Q: An aspartate on a helix, ringed by hydrogen bonds from an antibody Fv, stands out in this site. It belongs to an LL-H family phage holin from Lactobacillaceae.

The target sequence is: MQIGSLADWFTGAATFAAVLTTLLFNFFERRRAAKQSIYRAKTAMARLSLDVIRQVDGLTDNVSDGDSLSAIHTMRIYVFVLTLIGNHQVSELLEASELFLVTANKAAVGKTDKSELKEAYDQLVARTI

The starting Fv is: VH: QVQLVQSGAEVKKPGSSVKVSCKASGYTITFSWIHWVRQAPGQGLEWIGYIDPKNGKTEYNQKFKDKATITADESTNTAYMELSSLRSEDTAVYYCARGLPEFSYWGQGTLVTVSS VL: DIQMTQSPSTLSASVGDRVTITCSASSSVLGVHWYQQKPGKAPKLLIYTTDKLASGVPARFSGSGSGTEFTLTISSLQPDDFATYYCHQSLRYPTTFGQGTKVEVK

The two are predicted to dock like this:
């Protein structure tokens, strides 16, 4: 390479470095935004599941349908919304949440016990940590 | 109205056992876990264990595993805790409590005194 | 096991004072529950899940915090509020209590 070609080479290297820096910045920003979204989903699901446990534990009679309980209904809507978004990184959280809701419904109608509900809750919480 | 009423105070000799009762009213006992909590004189609260009265499943704090046995009788709507091989350090007030995840209802407490 | 540590252990205050009690967990919890206990009486639930008032509890009681650090605040101490206060975590078994904070007359 001639001396003029050396200047072109440095210009190309600087341009490549600038592009690479921009791509790395965008990658870290996307990673940060995705991590925040997952954290919010985990936190919300953990709190919703506590409200379900509290409402089911507070029953003094079985209900005919667990979805009549506001806490179960609310959590089911949230699971539905997260399922529509289709984030692979929360698929295990969604699976545990669906199992928990099935178990909570059964407990509310008297078809299972609170020990089974607690086990489902523990599996769910393990996905929120 | 949910209420937990415990059996009366007990005075026991070392080496004996005691069975404390916790009668639930205002609900059927199988609808919630019953927890047992200990408070030694001048000390804080220690969780002993729980029972799910619907299926008889129990879990114990490791500290009390060989000391306490928790049972429930749905027909009398009553939970029980038996303390075995009593020693002077077992002197405490023992509470039953209902609730998940927090303890919303508490019995009045049962003082168990162990002295020679 | 999750250890719950309260601060201070004893607090001297006068009627009308703002009282703050701190509870620290050894690892992250979803929230804490607060109980009031007077001598010879069973504990009474004040606040559940960090910041929700139990039924019949006066509005001068409030709670806050997240993760490992939580506080109970009494905005204007009343004569009925001299008692011992306990925080409680129920995320993991064994469920555990703080050692207690006694609020007493100055």
């Amino acid at each position: 390479m001639q001396i003029g070609s050396l200047a072109d080479w440095f210009t190309g290297a600087a341009t490549f470095a600038a592009v690479l820096t921009t791509l790395l910045f965008n990658f870290f920003e996307r990673r940060r935004a995705a991590k925040q979204s997952i954290y919010r989903a985990k936190t919300a699901m953990a709190r919703l599941s506590l409200d379900v446990i509290r409402q089911v534990d507070g029953l003094t009679d079985n209900v005919s349908d667990g979805d009549s309980l506001s806490a179960i209904h609310t959590m089911r809507i949230y699971v539905f919304v997260l399922t529509l978004i289709g984030n692979h990184q929360v698929s295990e959280l969604l699976e545990a949440s669906e199992l928990f809701l099935v178990t909570a419904n059964k407990a509310a109608v008297g078809k299972t016990d609170k020990s089974e509900l607690k086990e489902a809750y523990d599996q769910l919480v393990a996905r929120t940590i | 109205q949910v209420q937990l009423v415990q059996s009366g105070a007990e005075v026991k000799k070392p080496g004996s056992s005691v069975k404390v009762s916790c009668k639930a009213s205002g609900y059927t006992i199988t609808f919630s876990w019953i927890h047992w909590v200990r408070q030694a004189p001048g000390q804080g609260l220690e969780w002993i264990g729980y029972i799910d009265p619907k299926n008889g499943k129990t879990e114990y704090n490791q500290k009390f595993k060989d000391k306490a046995t928790i049972t429930a009788d749905e027909s009398t709507n009553t939970a029980y805790m038996e303390l075995s091989s009593l020693r002077s350090e077992d002197t405490a007030v023992y509470y039953c409590a209902r609730g998940l995840p927090e303890f919303s209802y508490w019995g009045q407490g049962t003082l168990v005194t162990v002295s020679s | 096991d999750i250890q719950m540590t309260q601060s201070p252990s004893t607090l001297s205050a006068s009627v009308g004072d703002r009282v703050t009690i701190t509870c620290s967990a050894s690892s992250s919890v979803l929230g804490v529950h607060w109980y009031q206990q007077k001598p010879g009486k069973a504990p009474k639930l004040l606040i559940y899940t960090t910041d929700k008032l139990a039924s019949g509890v006066p509005a001068r009681f409030s709670g806050s915090g997240s993760g490992t650090e939580f506080t109970l605040t009494i905005s204007s101490l009343q004569p009925d509020d001299f008692a011992t206060y306990y925080c409680h975590q129920s995320l993991r078994y064994p469920t555990t209590f703080g050692q207690g904070t006694k609020v007493e007359v100055k």

How should I read the designs?

A: The structures are modelled, so every effect on binding is a prediction. H: and L: mark the binder's heavy and light chains, each numbered sequentially. Unprefixed residues, like that aspartate, D57, are the target's.

Q: In CDR-H1, H:W33 rests on K114 and K118. H:N55 in CDR-H2 hydrogen-bonds to D113 and S115, and H:P101 in CDR-H3 meets L50 and R54. Should H:W33F, H:N55S and H:P101H go into affinity maturation?

A: Yes; they are predicted to boost binding, and they carry forward. H:F33 adds S115 to its contacts, H:S55 lies against D113, and H:H101 keeps only L50. H:L100 gains K114, though H:K57 loses its salt bridge with E119. The smaller ring may seat better, but no swap can take sole credit.

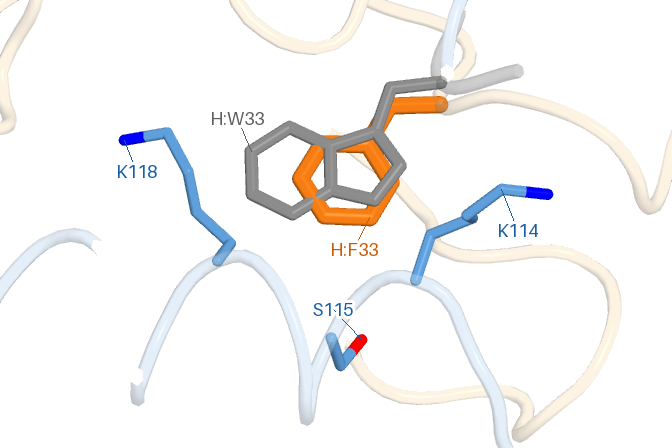
H:W33F beside K114, S115 and K118, with the old side chain gray, the new one orange and target residues blue. Each close-up shows one of several predicted models, with close polar atoms joined by dashes; the text counts only contacts that most of the models share.

Q: H:H101 touches L50, while L:G31 in CDR-L1 has no steady partner. Is the H:H101I, L:G31P variant going to bind worse?

A: No, it is predicted to bind better, and becomes the best design so far. H:I101 reaches L50, I53, K118 and Y121, and L:P31 also covers L50. Nonpolar side chains probably suit this greasy patch between helices.

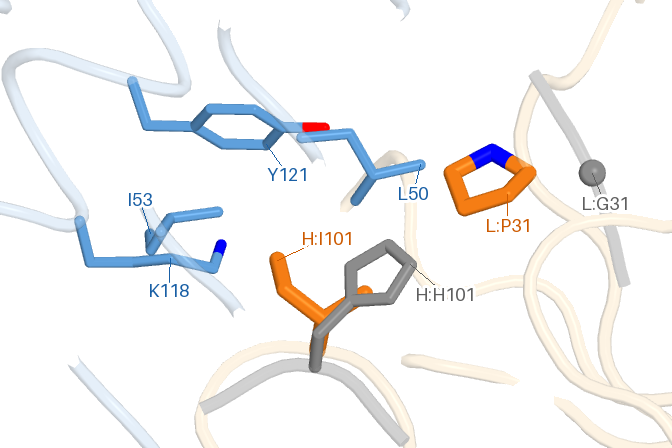
H:H101I and L:G31P with L50, I53, K118 and Y121.

Q: H:S32 hydrogen-bonds to D57, and H:S55 sits against D113. What do H:S32A and H:S55N do to the strength of the complex?

A: They weaken it in the prediction, so neither stays. H:N55 hydrogen-bonds to D113, but H:A32 only grazes D57 and K114. Losing the hydroxyl that serves D57 may outweigh the new bond.

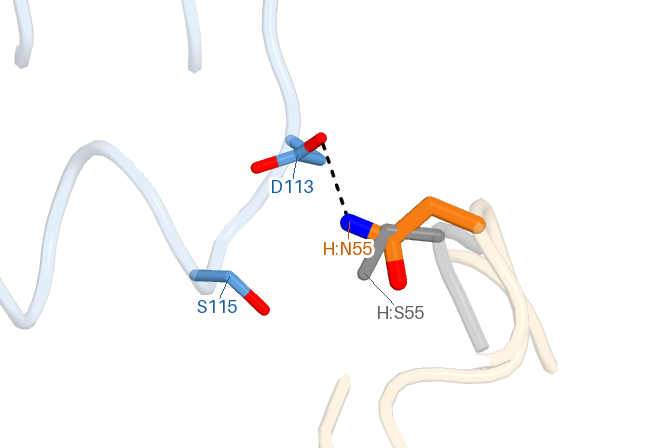
H:S55N near D113 and S115.

Q: H:F33 lies on K114, S115 and K118, L:L30 has no stable contact, and framework residue L:Y48 leans on R54. True or false: H:F33L, L:L30N and L:Y48Q would boost affinity.

A: False; predicted affinity goes down. H:L33 loses K118, L:Q48 scarcely reaches R54, and L:N30 just brushes V125. Flat rings plausibly cover long lysine and arginine side chains better.

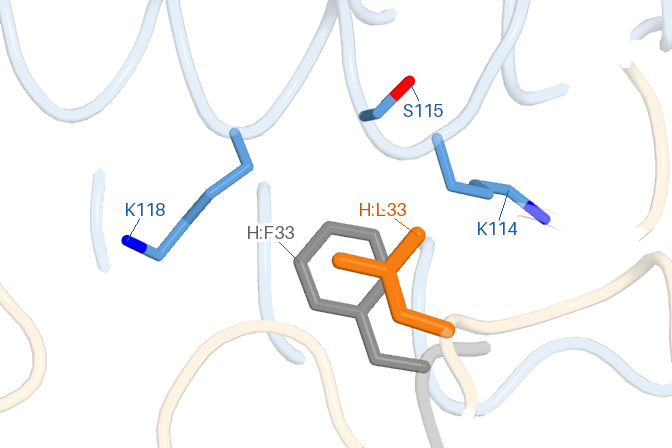
H:F33L against K114, S115 and K118.

Q: H:G99 skims D57. H:L100 contacts I53, D57 and K114, and its backbone hydrogen-bonds to D57. With H:F33 on its lysines as before, does an H:F33W, H:G99Y, H:L100P variant bind less or more avidly than the best design so far?

A: Far less avidly, by prediction, and no reliable pose emerges. Proline has no backbone NH to donate, which could break the bond to D57, though the other swaps may contribute.

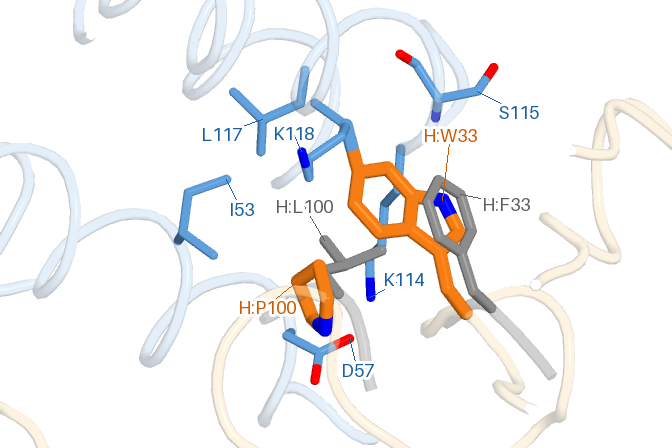
H:L100P and H:F33W with I53, D57, K114 and K118.

Q: H:S55 touches D113, H:G99 is just within reach of D57, and L:L30 is unengaged. Could H:S55R, H:G99Q and L:L30S boost avidity?

A: No, modelled binding drops sharply. H:R55 forms salt bridges with D113 and E119, but H:Q99 and L:S30 add little. H:R98 loses its bond to the D57 backbone, H:K54 its bond to G110, and H:F31 its contact with L59. The new charge pairs apparently cannot offset a disturbed fit.

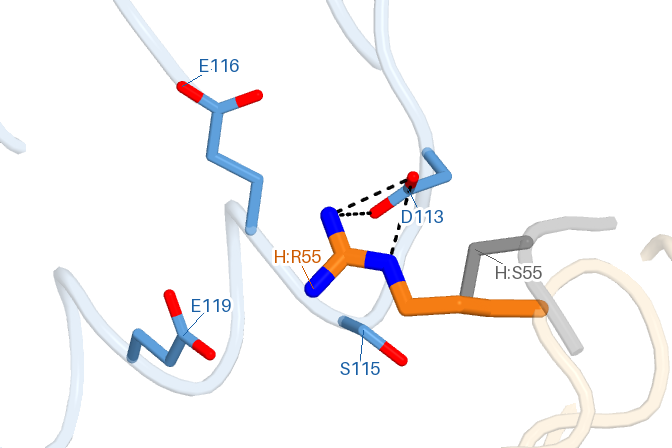
H:S55R among D113, S115 and E119.

Q: H:G99 and H:L100 sit by D57, and L:T49 in CDR-L2 rests on L50. Should H:G99Y, H:L100F and L:T49N go into maturation?

A: No; they are expected to undermine binding badly. The pose is too uncertain to assign contacts, but adjacent aromatic rings may crowd CDR-H3.

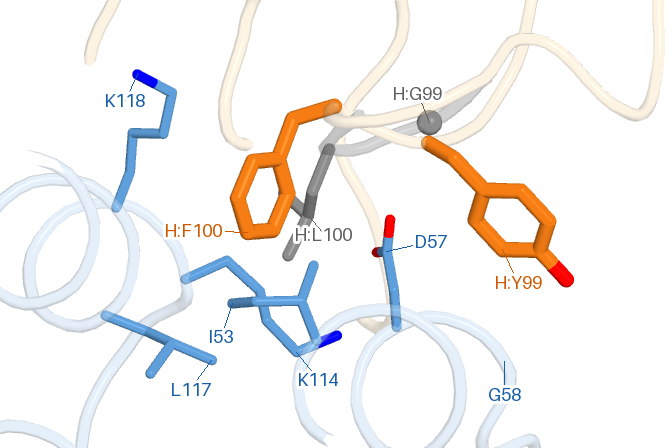
H:L100F and H:G99Y around I53, D57 and K114.

Q: H:Y27 lies on T60, H:G99 grazes D57, and L:Y93 in CDR-L3 brushes K118. Will the H:Y27W, H:G99P, L:Y93D variant bind worse?

A: Yes, far worse in the prediction, with no dependable placement. Proline might forbid a backbone shape that glycine allows.

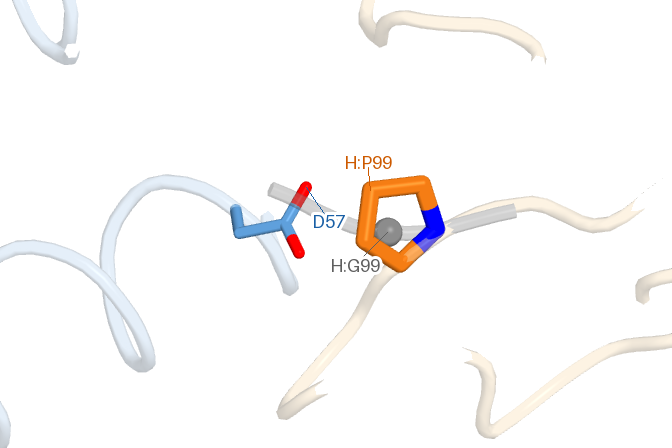
H:G99P near D57, overlaid on the earlier design's pose.

Q: H:G26 hardly touches T60, and H:G99 hardly touches D57. What do H:G26W and H:G99I do to the complex?

A: They are computed to weaken it greatly, and the pose is unresolved. A glycine with little contact need not mark spare room; it may let its loop bend.

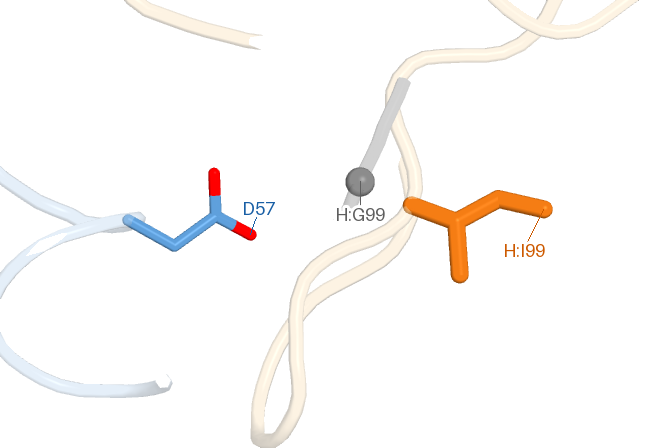
H:G99I near D57, overlaid on the earlier design's pose.

Q: H:S32 bonds to D57, and L:Y48 lies along R54. True or false: H:S32Y and L:Y48D would raise affinity.

A: False; predicted affinity falls steeply. L:D48 makes a salt bridge with R54, but H:Y32 presses on D57 without the hydrogen bond. H:Y27 leaves T60, and H:F31 leaves L59 and D61, suggesting that the bulky ring displaces CDR-H1.

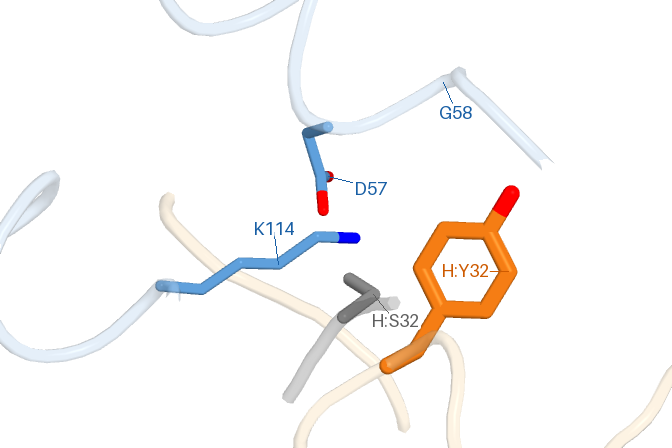
H:S32Y beside D57, G58 and K114.

Q: H:R98 bonds to the backbone of D57, while H:L100 bonds to D57 and contacts I53 and K114. Does an H:R98G, H:L100G variant bind less or more avidly?

A: Much less avidly, as modelled, without a trustworthy pose. Removing both side chains probably strips away contacts and leaves CDR-H3 floppy.

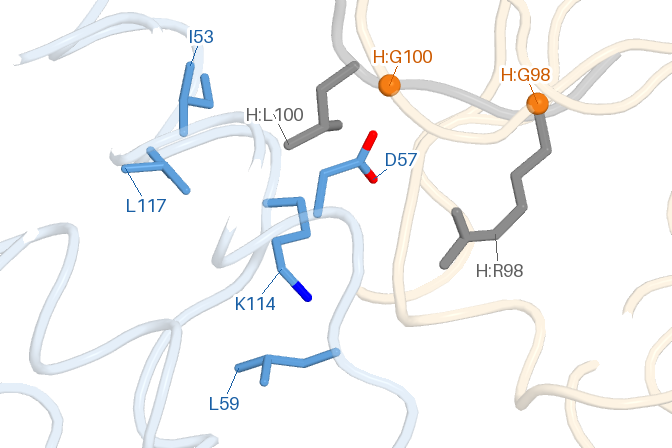
H:L100G and H:R98G near I53, D57 and K114, overlaid on the earlier design's pose.

Q: H:D52 hydrogen-bonds to the side chain and backbone of S115, close to the like-charged D113. L:Y48 covers R54, and L:S90 skims K118. Could H:D52L, L:Y48W and L:S90Y boost avidity?

A: No, predicted binding falls a long way, and no clear pose forms. Leucine removes the charge repulsion but cannot make those hydrogen bonds, and the larger rings may not fit.

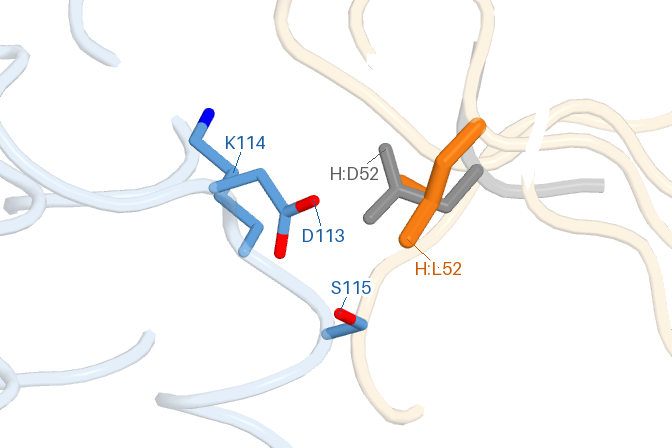
H:D52L by D113, K114 and S115.

Q: H:F31 spans L59 through N62, and its backbone bonds to K114. H:K57 is again paired with E119, and H:I101 occupies the L50, I53, K118 and Y121 patch. Should H:F31Y, H:K57D and H:I101W go into maturation?

A: No; they seem to undermine predicted binding severely, leaving the pose uncertain. Aspartate could repel E119 and tryptophan could overfill the patch, but the effects cannot be separated.

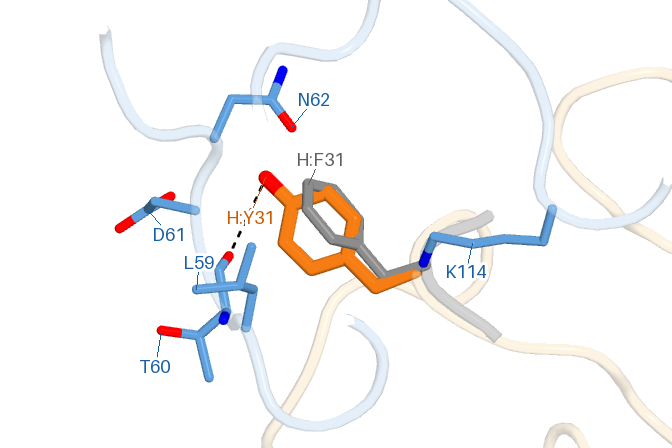
H:F31Y with L59, T60, D61, N62 and K114.

Q: H:D52 bonds to S115, H:S55 touches D113, and L:Y93 grazes K118. Is the H:D52T, H:S55T, L:Y93I variant going to bind worse?

A: Yes, it is predicted to be far worse. Both threonines hydrogen-bond to D113, and L:I93 finds no steady partner. The bonds to S115 vanish, as does the one from H:S32 to D57, and they may matter more than those gained.

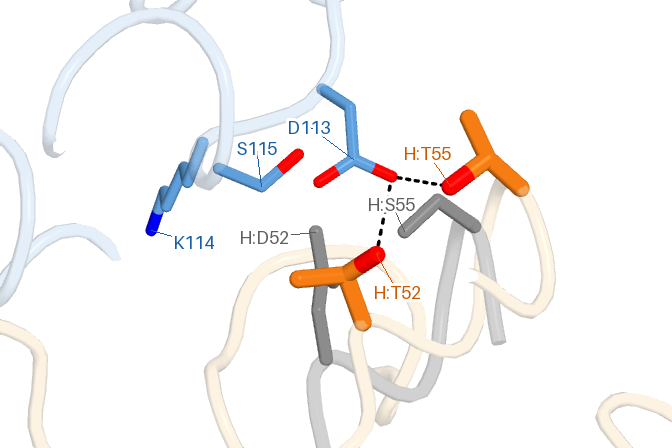
H:D52T and H:S55T next to D113, K114 and S115.

Q: Which design is best overall?

A: The second, carrying H:W33F, H:N55S, H:P101I and L:G31P. It is predicted to bind far better than the start, with a confidently modelled interface.

Its sequence is: VH: QVQLVQSGAEVKKPGSSVKVSCKASGYTITFSFIHWVRQAPGQGLEWIGYIDPKSGKTEYNQKFKDKATITADESTNTAYMELSSLRSEDTAVYYCARGLIEFSYWGQGTLVTVSS VL: DIQMTQSPSTLSASVGDRVTITCSASSSVLPVHWYQQKPGKAPKLLIYTTDKLASGVPARFSGSGSGTEFTLTISSLQPDDFATYYCHQSLRYPTTFGQGTKVEVK

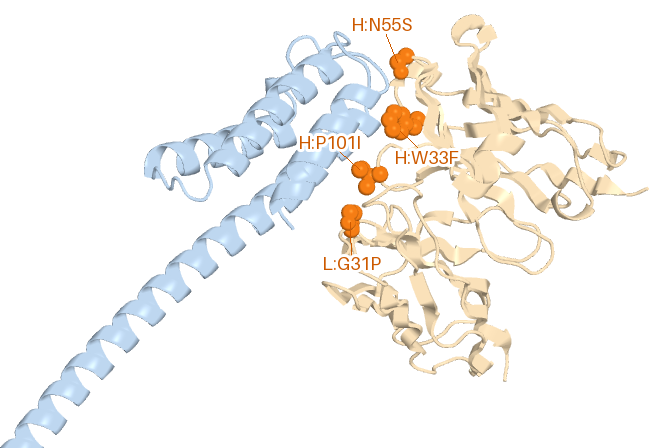
The final complex, with the target pale blue, the binder pale orange and side chains that differ from the start as orange spheres.

Q: What does this target want from a binder?

A: The predictions favor hydrogen bonds around D57, from a small hydroxyl at H:S32, the side chain of H:R98 and the backbone of H:L100. They favor compact nonpolar residues at H:L100, H:I101 and L:P31 over I53 and L50, and rings at H:F31 on the L59 to N62 loop, H:F33 on the lysines and L:Y48 on R54. At the polar edges, H:D52 holds S115, a small H:S55 meets D113, H:K57 pairs with E119 and H:E102 with R54.

They argue against replacing H:G99, adding bulk near D57, or trading established bonds for new ones. Since swaps always come in groups, each single-position preference remains an inference.